# Designing a minibinder against a Bacteroidota N-acetyltransferase

The target is an N-acetyltransferase from Bacteroidota: MKHTRLTDALHRLFYEAWALYEQAFPLEERRPLPWQLEIMPHASYHFEVILQEEELIGILLWWGFDEVRYVEHFATAPALRGKGYGKVILQAFTDRDTRPVLLEVEPPESKVNRRRIRFYERNGFCLNHHFYQQPPYHQGQPPLTLRLMSYPTPITAGEAAAFARRHHPLIYRTAQ

The starting binder: MTIDEQFTAILEDLREAKNILTKLIYNNGFSFGSEMELEDILEGIIYAYITTRKEQDKWRKSQ

A model of the two together, with the target as the first chain:
Amino acid sequence: MKHTRLTDALHRLFYEAWALYEQAFPLEERRPLPWQLEIMPHASYHFEVILQEEELIGILLWWGFDEVRYVEHFATAPALRGKGYGKVILQAFTDRDTRPVLLEVEPPESKVNRRRIRFYERNGFCLNHHFYQQPPYHQGQPPLTLRLMSYPTPITAGEAAAFARRHHPLIYRTAQ
Amino acid sequence: MTIDEQFTAILEDLREAKNILTKLIYNNGFSFGSEMELEDILEGIIYAYITTRKEQDKWRKSQ
């Protein structure tokens, strides 16, 4: 299994990875393509494609900051879901580096959402119940109310708020 | 121009079109409908580049 970081949308793997991204995430959860192209080479931003035997098996889009890794988007190829690839990719990611990991989930109010939360919990993530909002990718849309999950330990409400204050301006182009 | 040089010229034009269109969309306030259409075009240019590069590689290997 090979993880390849793309810094240029003209890379031979980009179009297929972008197609997976568009299939996996609704429009309101995606960065517009021009904005995506502008951030691709940013030192903190990682657009990773995961390959097995030259087959695209997943994408992992994340930000590496001094104190934390933030997983913005994570998806496996639809045909490969339920076969354990998500666990293998996630464990390789958490093992790669000692920095804690943050990611977002929808609140545990549906069967699908609870199953996703359980997946991360089985992989050592903790669900944090603090109020948290993701800024919109599209002008005029409201923020999304979500929950943070953290690896390997829970975080405080103050830590969640500090993450948002410190990093949301870069990630979501919010005014400070 | 050789066939390989023609492939290279196409690739350079597609790269320039990608760069221009990216900045056109990013720096301007198009309507939502127009922005969506222009983003579809941008995605198409990226696809055209990648597939043209694959065809150039096939040509080079056949020589």

Every structure and outcome here is a computational prediction, and none has been measured in an experiment.

## The hydrophobic surface at target L10, L33, P34 and L37

What happens when Y49L replaces a tyrosine in the binder's second helix with leucine?

Result: The calculation strongly disfavors it. Y49 rests against target L10, and leucine may be a poor substitute for that broad ring. The candidate cannot be placed reliably, so its contacts are unknown.

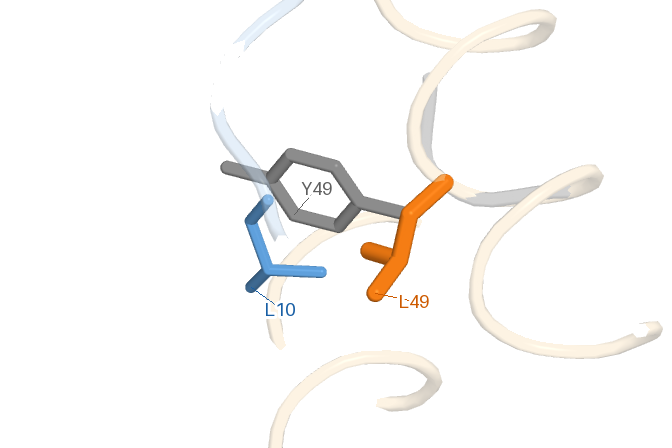
Y49L overlaid on the earlier design's pose beside target L10, with the old side chain gray, the new one orange and the target blue. Each close-up shows one of several predicted models, with close polar atoms joined by dashes; some don't hold up in repeat predictions, and the text doesn't count them.

Is there room in the same helix for the larger side chain of L42F?

Result: Predicted affinity decreases sharply. Binder L42 nestles against target L33, P34 and L37. Phenylalanine is probably too bulky here, though there is no dependable model of the new complex.

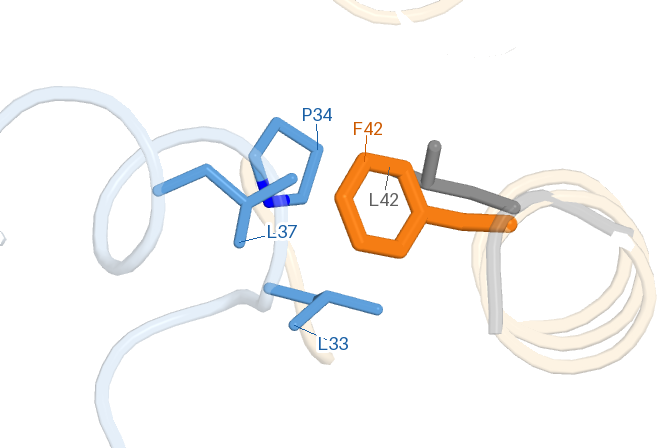
L42F overlaid on the earlier pose, with target L33, P34 and L37.

What about a larger aromatic ring at binder position 49, with Y49W?

Result: This change is predicted to destabilize the complex. Its binding arrangement is uncertain, but aromatic character alone seems insufficient to reproduce tyrosine's fit against target L10.

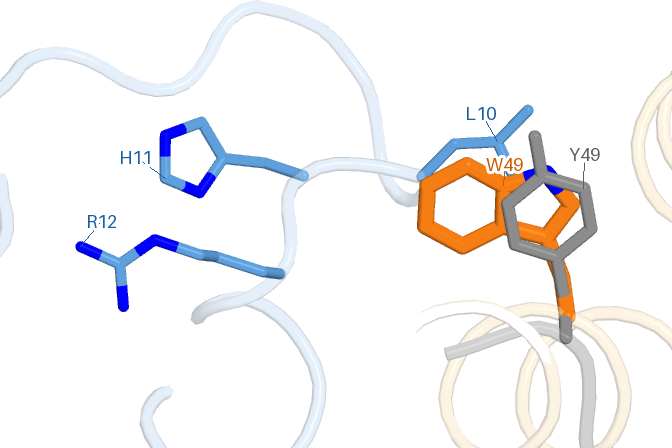
Y49W with target L10, H11 and R12.

How does the binder respond to the long, charged side chain of L42R?

Result: The candidate is heavily disfavored by the calculation. No reliable pose emerges, plausibly because a charge is costly to bury where leucine meets target L33, P34 and L37. The start remains the best design so far.

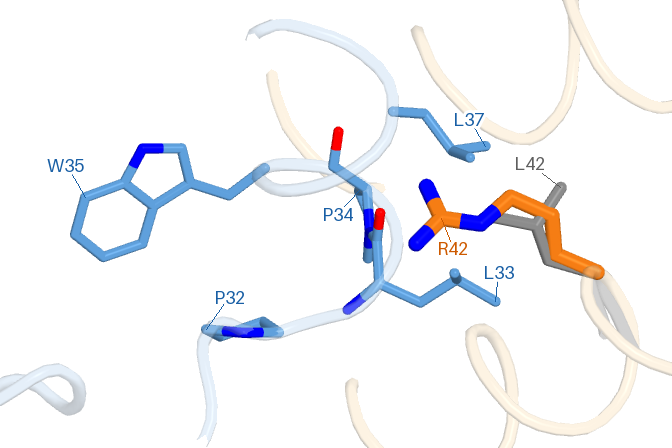
L42R overlaid on the earlier pose, with target P32, L33, P34, W35 and L37.

## Target R12 and the binder's tyrosines

What follows from reversing a charge in the second helix with R53D?

Result: Predicted affinity increases, and the change is kept. Binder R53 has no stable partner, whereas D53 forms a salt bridge with target R12. Binder D57 also pairs with R12, while binder Y26 and I46 gain contact with target W35 and L33, respectively. The benefit may owe as much to removing arginine, or to these adjustments, as to the aspartate itself.

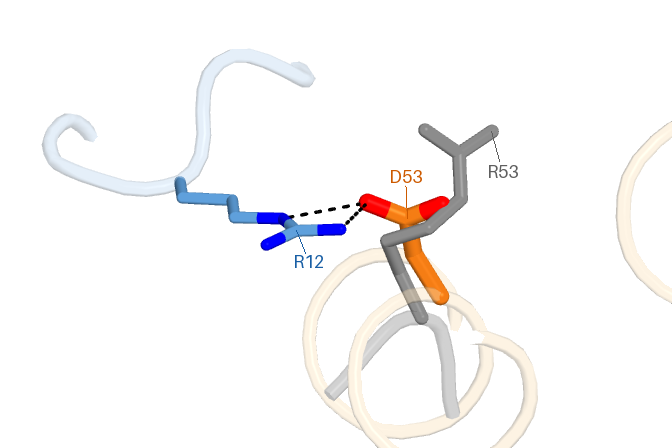
R53D with target R12.

In the first helix, what does Y26D do by exchanging a ring for a short acid?

Result: It is predicted to destabilize the complex severely. Binder Y26 lies against target W35, E38 and R173. The new contacts cannot be assigned, but aspartate would offer less packing surface and could repel E38.

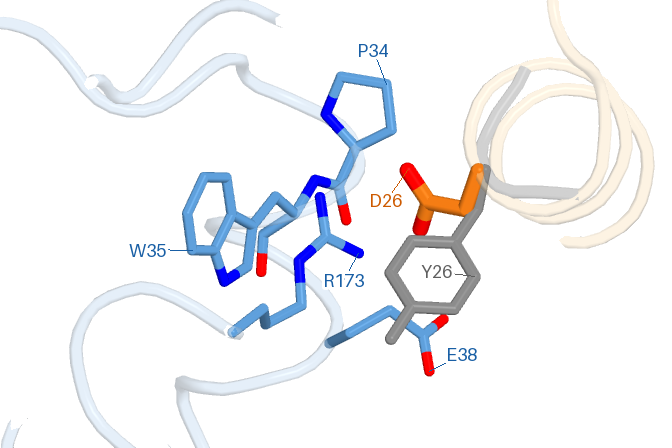
Y26D overlaid on the earlier pose, with target P34, W35, E38 and R173.

How does leucine compare with tyrosine in Y47L, on the second helix?

Result: Predicted affinity is essentially unchanged, and Y47 stays. Either side chain touches target Y15, suggesting that this contact needs no ring. Binder I46 loses touch with target L33 at no evident cost.

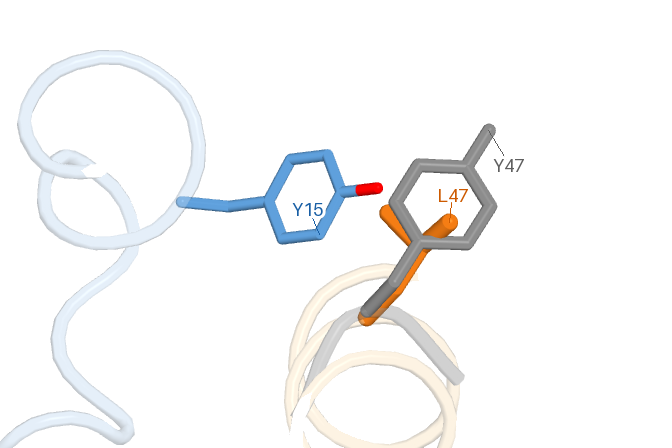
Y47L with target Y15.

And if Y49V gives the binder a small, branched side chain?

Result: The calculation disfavors it by a wide margin. Valine still reaches target L10, now joined by binder I50. However, binder R15 loses its salt bridge to target D8, and binder K18 and I46 part from target L37 and F14, respectively. Tyrosine may help hold the surrounding interface in position.

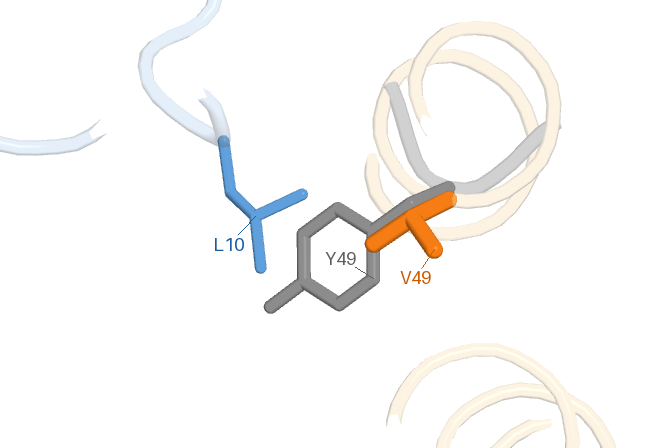
Y49V with target L10.

## Around target E22 and L27, and the binder's loop

What does E43K, an acid-to-base change in the second helix, do?

Result: It is predicted to stabilize the complex and joins R53D in the best design so far. Binder E43 touches target Y15 and W18 but sits near the negative E22. K43 lies against target W18 and L33 and forms a salt bridge with E22. Turning repulsion into attraction likely explains the gain, even though binder I46 leaves target L33.

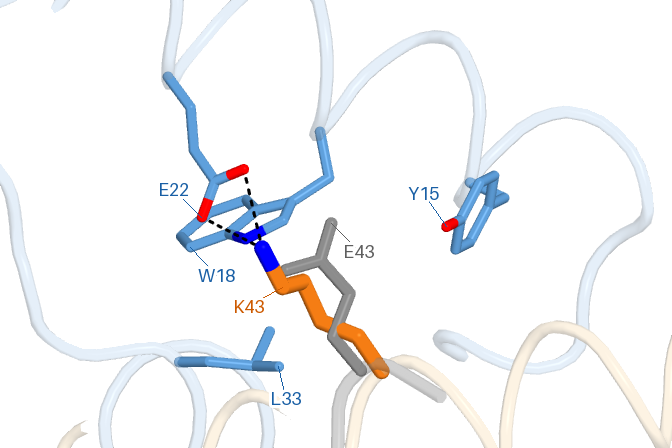
E43K with target Y15, W18, E22 and L33.

Does it matter if F32L removes a ring early in the second helix?

Result: The calculation shows no clear preference, so F32 stays. Leucine fails to maintain phenylalanine's contact with target L27, which suggests that this contact contributes little.

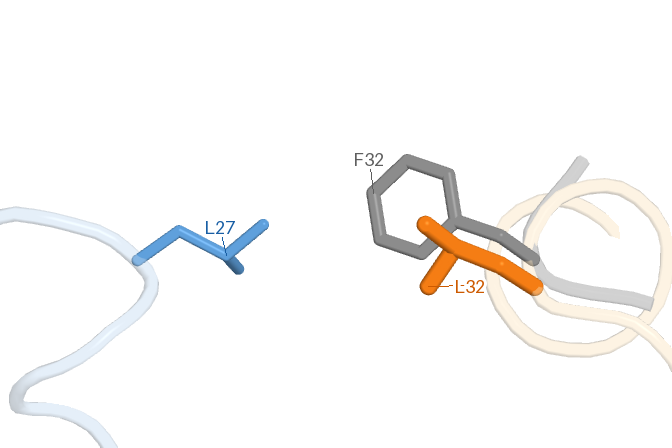
F32L with target L27.

What comes of adding a polar side chain to the binder's loop with G29N?

Result: Predicted stability is about the same, and G29 is retained. Glycine has no regular partner, and asparagine only grazes target Q139. Binder K43 also loses contact with target W18, without an apparent penalty.

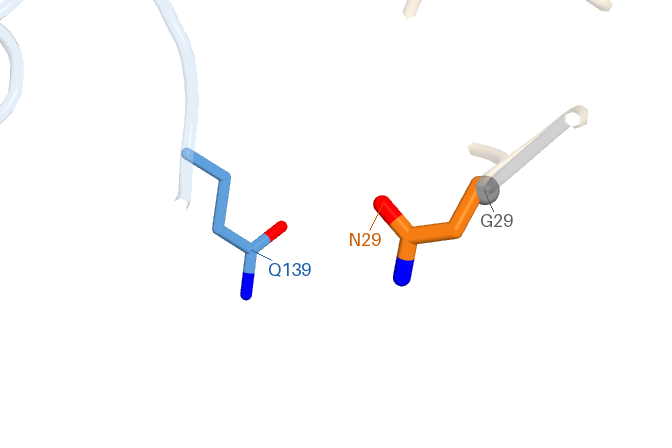
G29N with target Q139.

## The target loop from D8 to R12

How does Y49V fare now that the binder carries K43?

Result: Predicted affinity decreases. Valine again touches target L10, and binder I46 and I50 pick up target L33 and L10, respectively. But I46 leaves target A9, and the salt bridges from binder R15 to target D8 and binder D53 to target R12 disappear. Tyrosine again appears to support its neighbors.

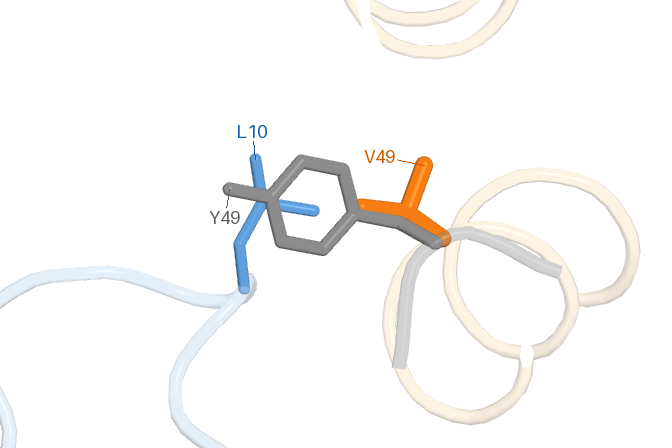
Y49V beside target L10.

What if D53K puts a positive charge back at binder position 53?

Result: The candidate is neither favored nor disfavored, and D53 stays. Lysine finds no lasting partner, so this position's bridge to target R12 goes. So do binder Y26's hydrogen bond to target R173 and the contacts of binder I50 and K54 with target H11 and R12, respectively. The contacts do not explain why these losses are tolerated.

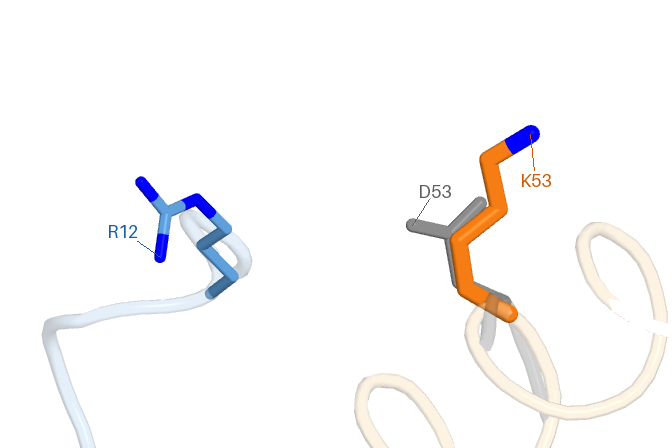
D53K with target R12.

Does an uncharged ring at that position, D53Y, behave differently?

Result: Predicted affinity again holds level, and the change is not kept. Tyrosine makes no consistent contact, and target R12 loses binder K54 along with its bridges to binder D53 and D57. Those bridges appear dispensable in this design.

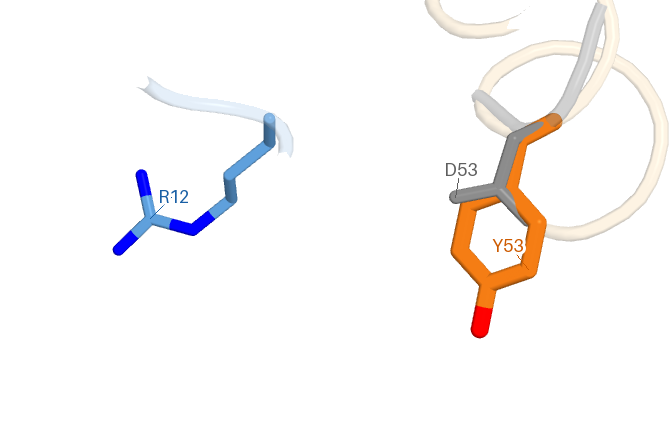
D53Y with target R12.

What is the effect of R15L, a hydrophobic change in the first helix?

Result: It is disfavored by the calculation. Binder R15 pairs with target D8 while leaning on target L10. Leucine cannot form the salt bridge and only brushes L10, and a new contact between binder I50 and L10 apparently fails to compensate.

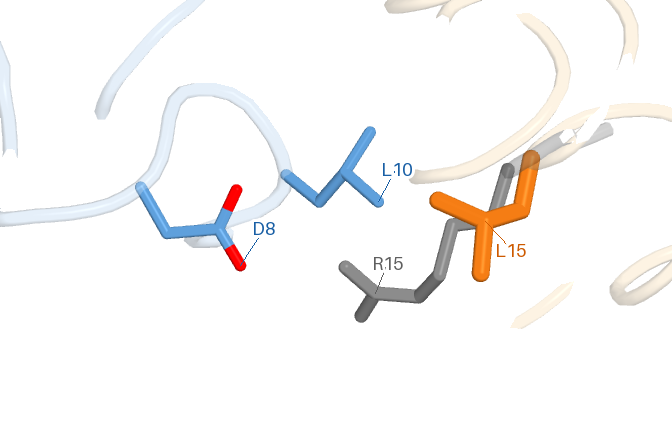
R15L with target D8 and L10.

## The surface around target P34

How does I25M, which trades a branched side chain for a flexible one, suit the first helix?

Result: The calculation favors it, and it is carried forward. Both residues touch target P34, but binder Y26 now gains a backbone hydrogen bond with target R173. Binder E39 gains a hydrogen bond to the backbone of target L33, although it also nears the like-charged target E22. Methionine's flexibility may let its neighbors settle more comfortably.

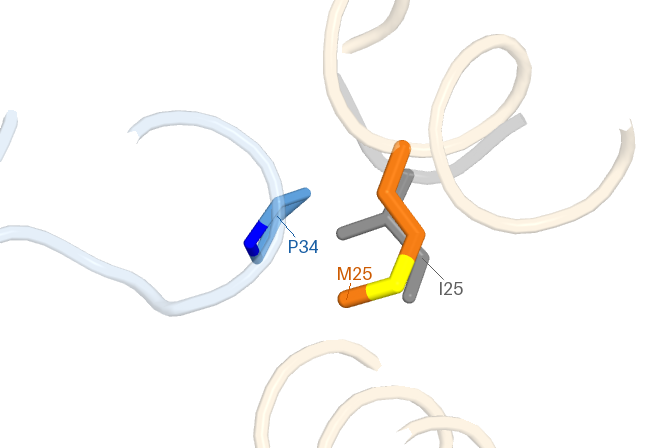
I25M with target P34.

What happens when L42A shortens a side chain in the second helix?

Result: A large decrease in affinity is predicted. Where leucine meets target L33, P34 and L37, alanine scarcely reaches L33. Binder K18 also loses target L37, and binder Y26 loses its backbone hydrogen bond with target R173. Together with L42F and L42R, this suggests a site selective for both size and hydrophobicity.

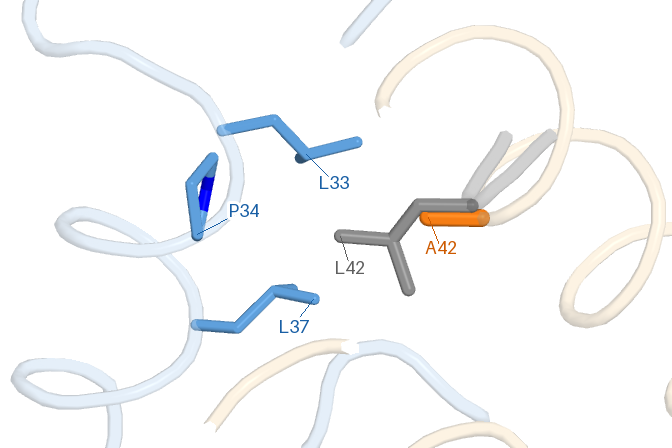
L42A with target L33, P34 and L37.

What does an aromatic ring bring to the first helix in M25F?

Result: The change is predicted to destabilize the complex, so M25 stays. Phenylalanine still touches target P34, and binder E35 gains contact with target P32, so the contacts alone do not account for the decline. A rigid ring may fit less well than methionine.

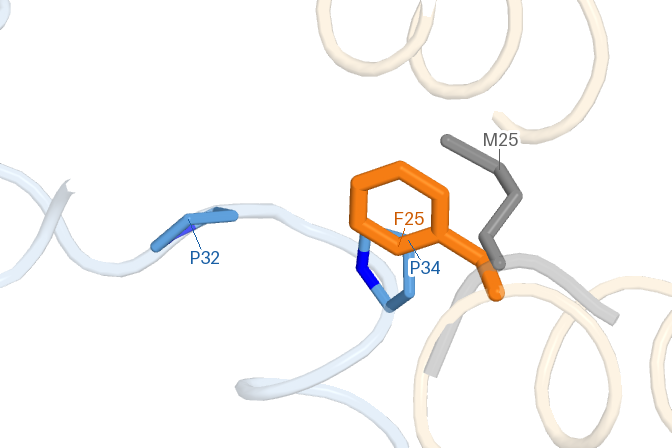
M25F with target P32 and P34.

## The whole interface

The best design overall carries I25M + E43K + R53D. The calculation strongly favors it over the start and models its interface with confidence.

Its sequence: MTIDEQFTAILEDLREAKNILTKLMYNNGFSFGSEMELEDILKGIIYAYITTDKEQDKWRKSQ

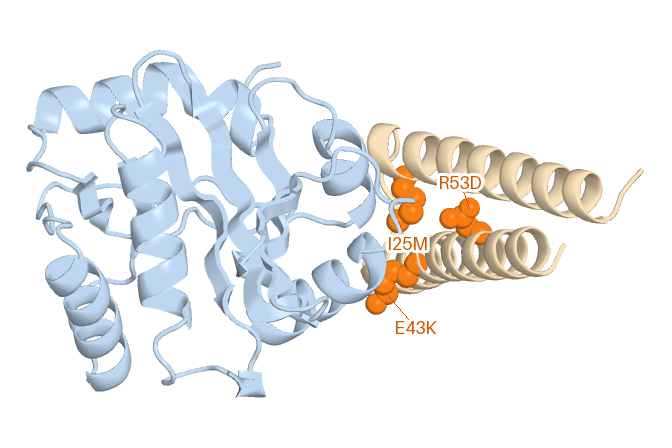
The final complex, with the target pale blue, the binder pale orange and the side chains changed by I25M + E43K + R53D as orange spheres.

The predictions favor a binder built around L42, against target L33, P34 and L37; Y49, against target L10; and Y26, against target W35, E38 and R173. Shape seems to matter as much as hydrophobicity. The changes to avoid are alanine, phenylalanine or arginine at binder position 42, leucine, valine or tryptophan at 49, and aspartate at 26.

Around these anchors, the predictions favor positive side chains facing the target's acids: lysine over glutamate at binder position 43, near target E22, and arginine over leucine at 15, near target D8. At binder position 25, they prefer flexible methionine to isoleucine or phenylalanine against target P34.

Binder positions 29, 32 and 47 tolerate the alternatives tried. At 53, aspartate is favored over arginine, yet lysine and tyrosine do about as well as aspartate with K43 present, so a modelled salt bridge there deserves lower priority than the close packing at 26, 42 and 49.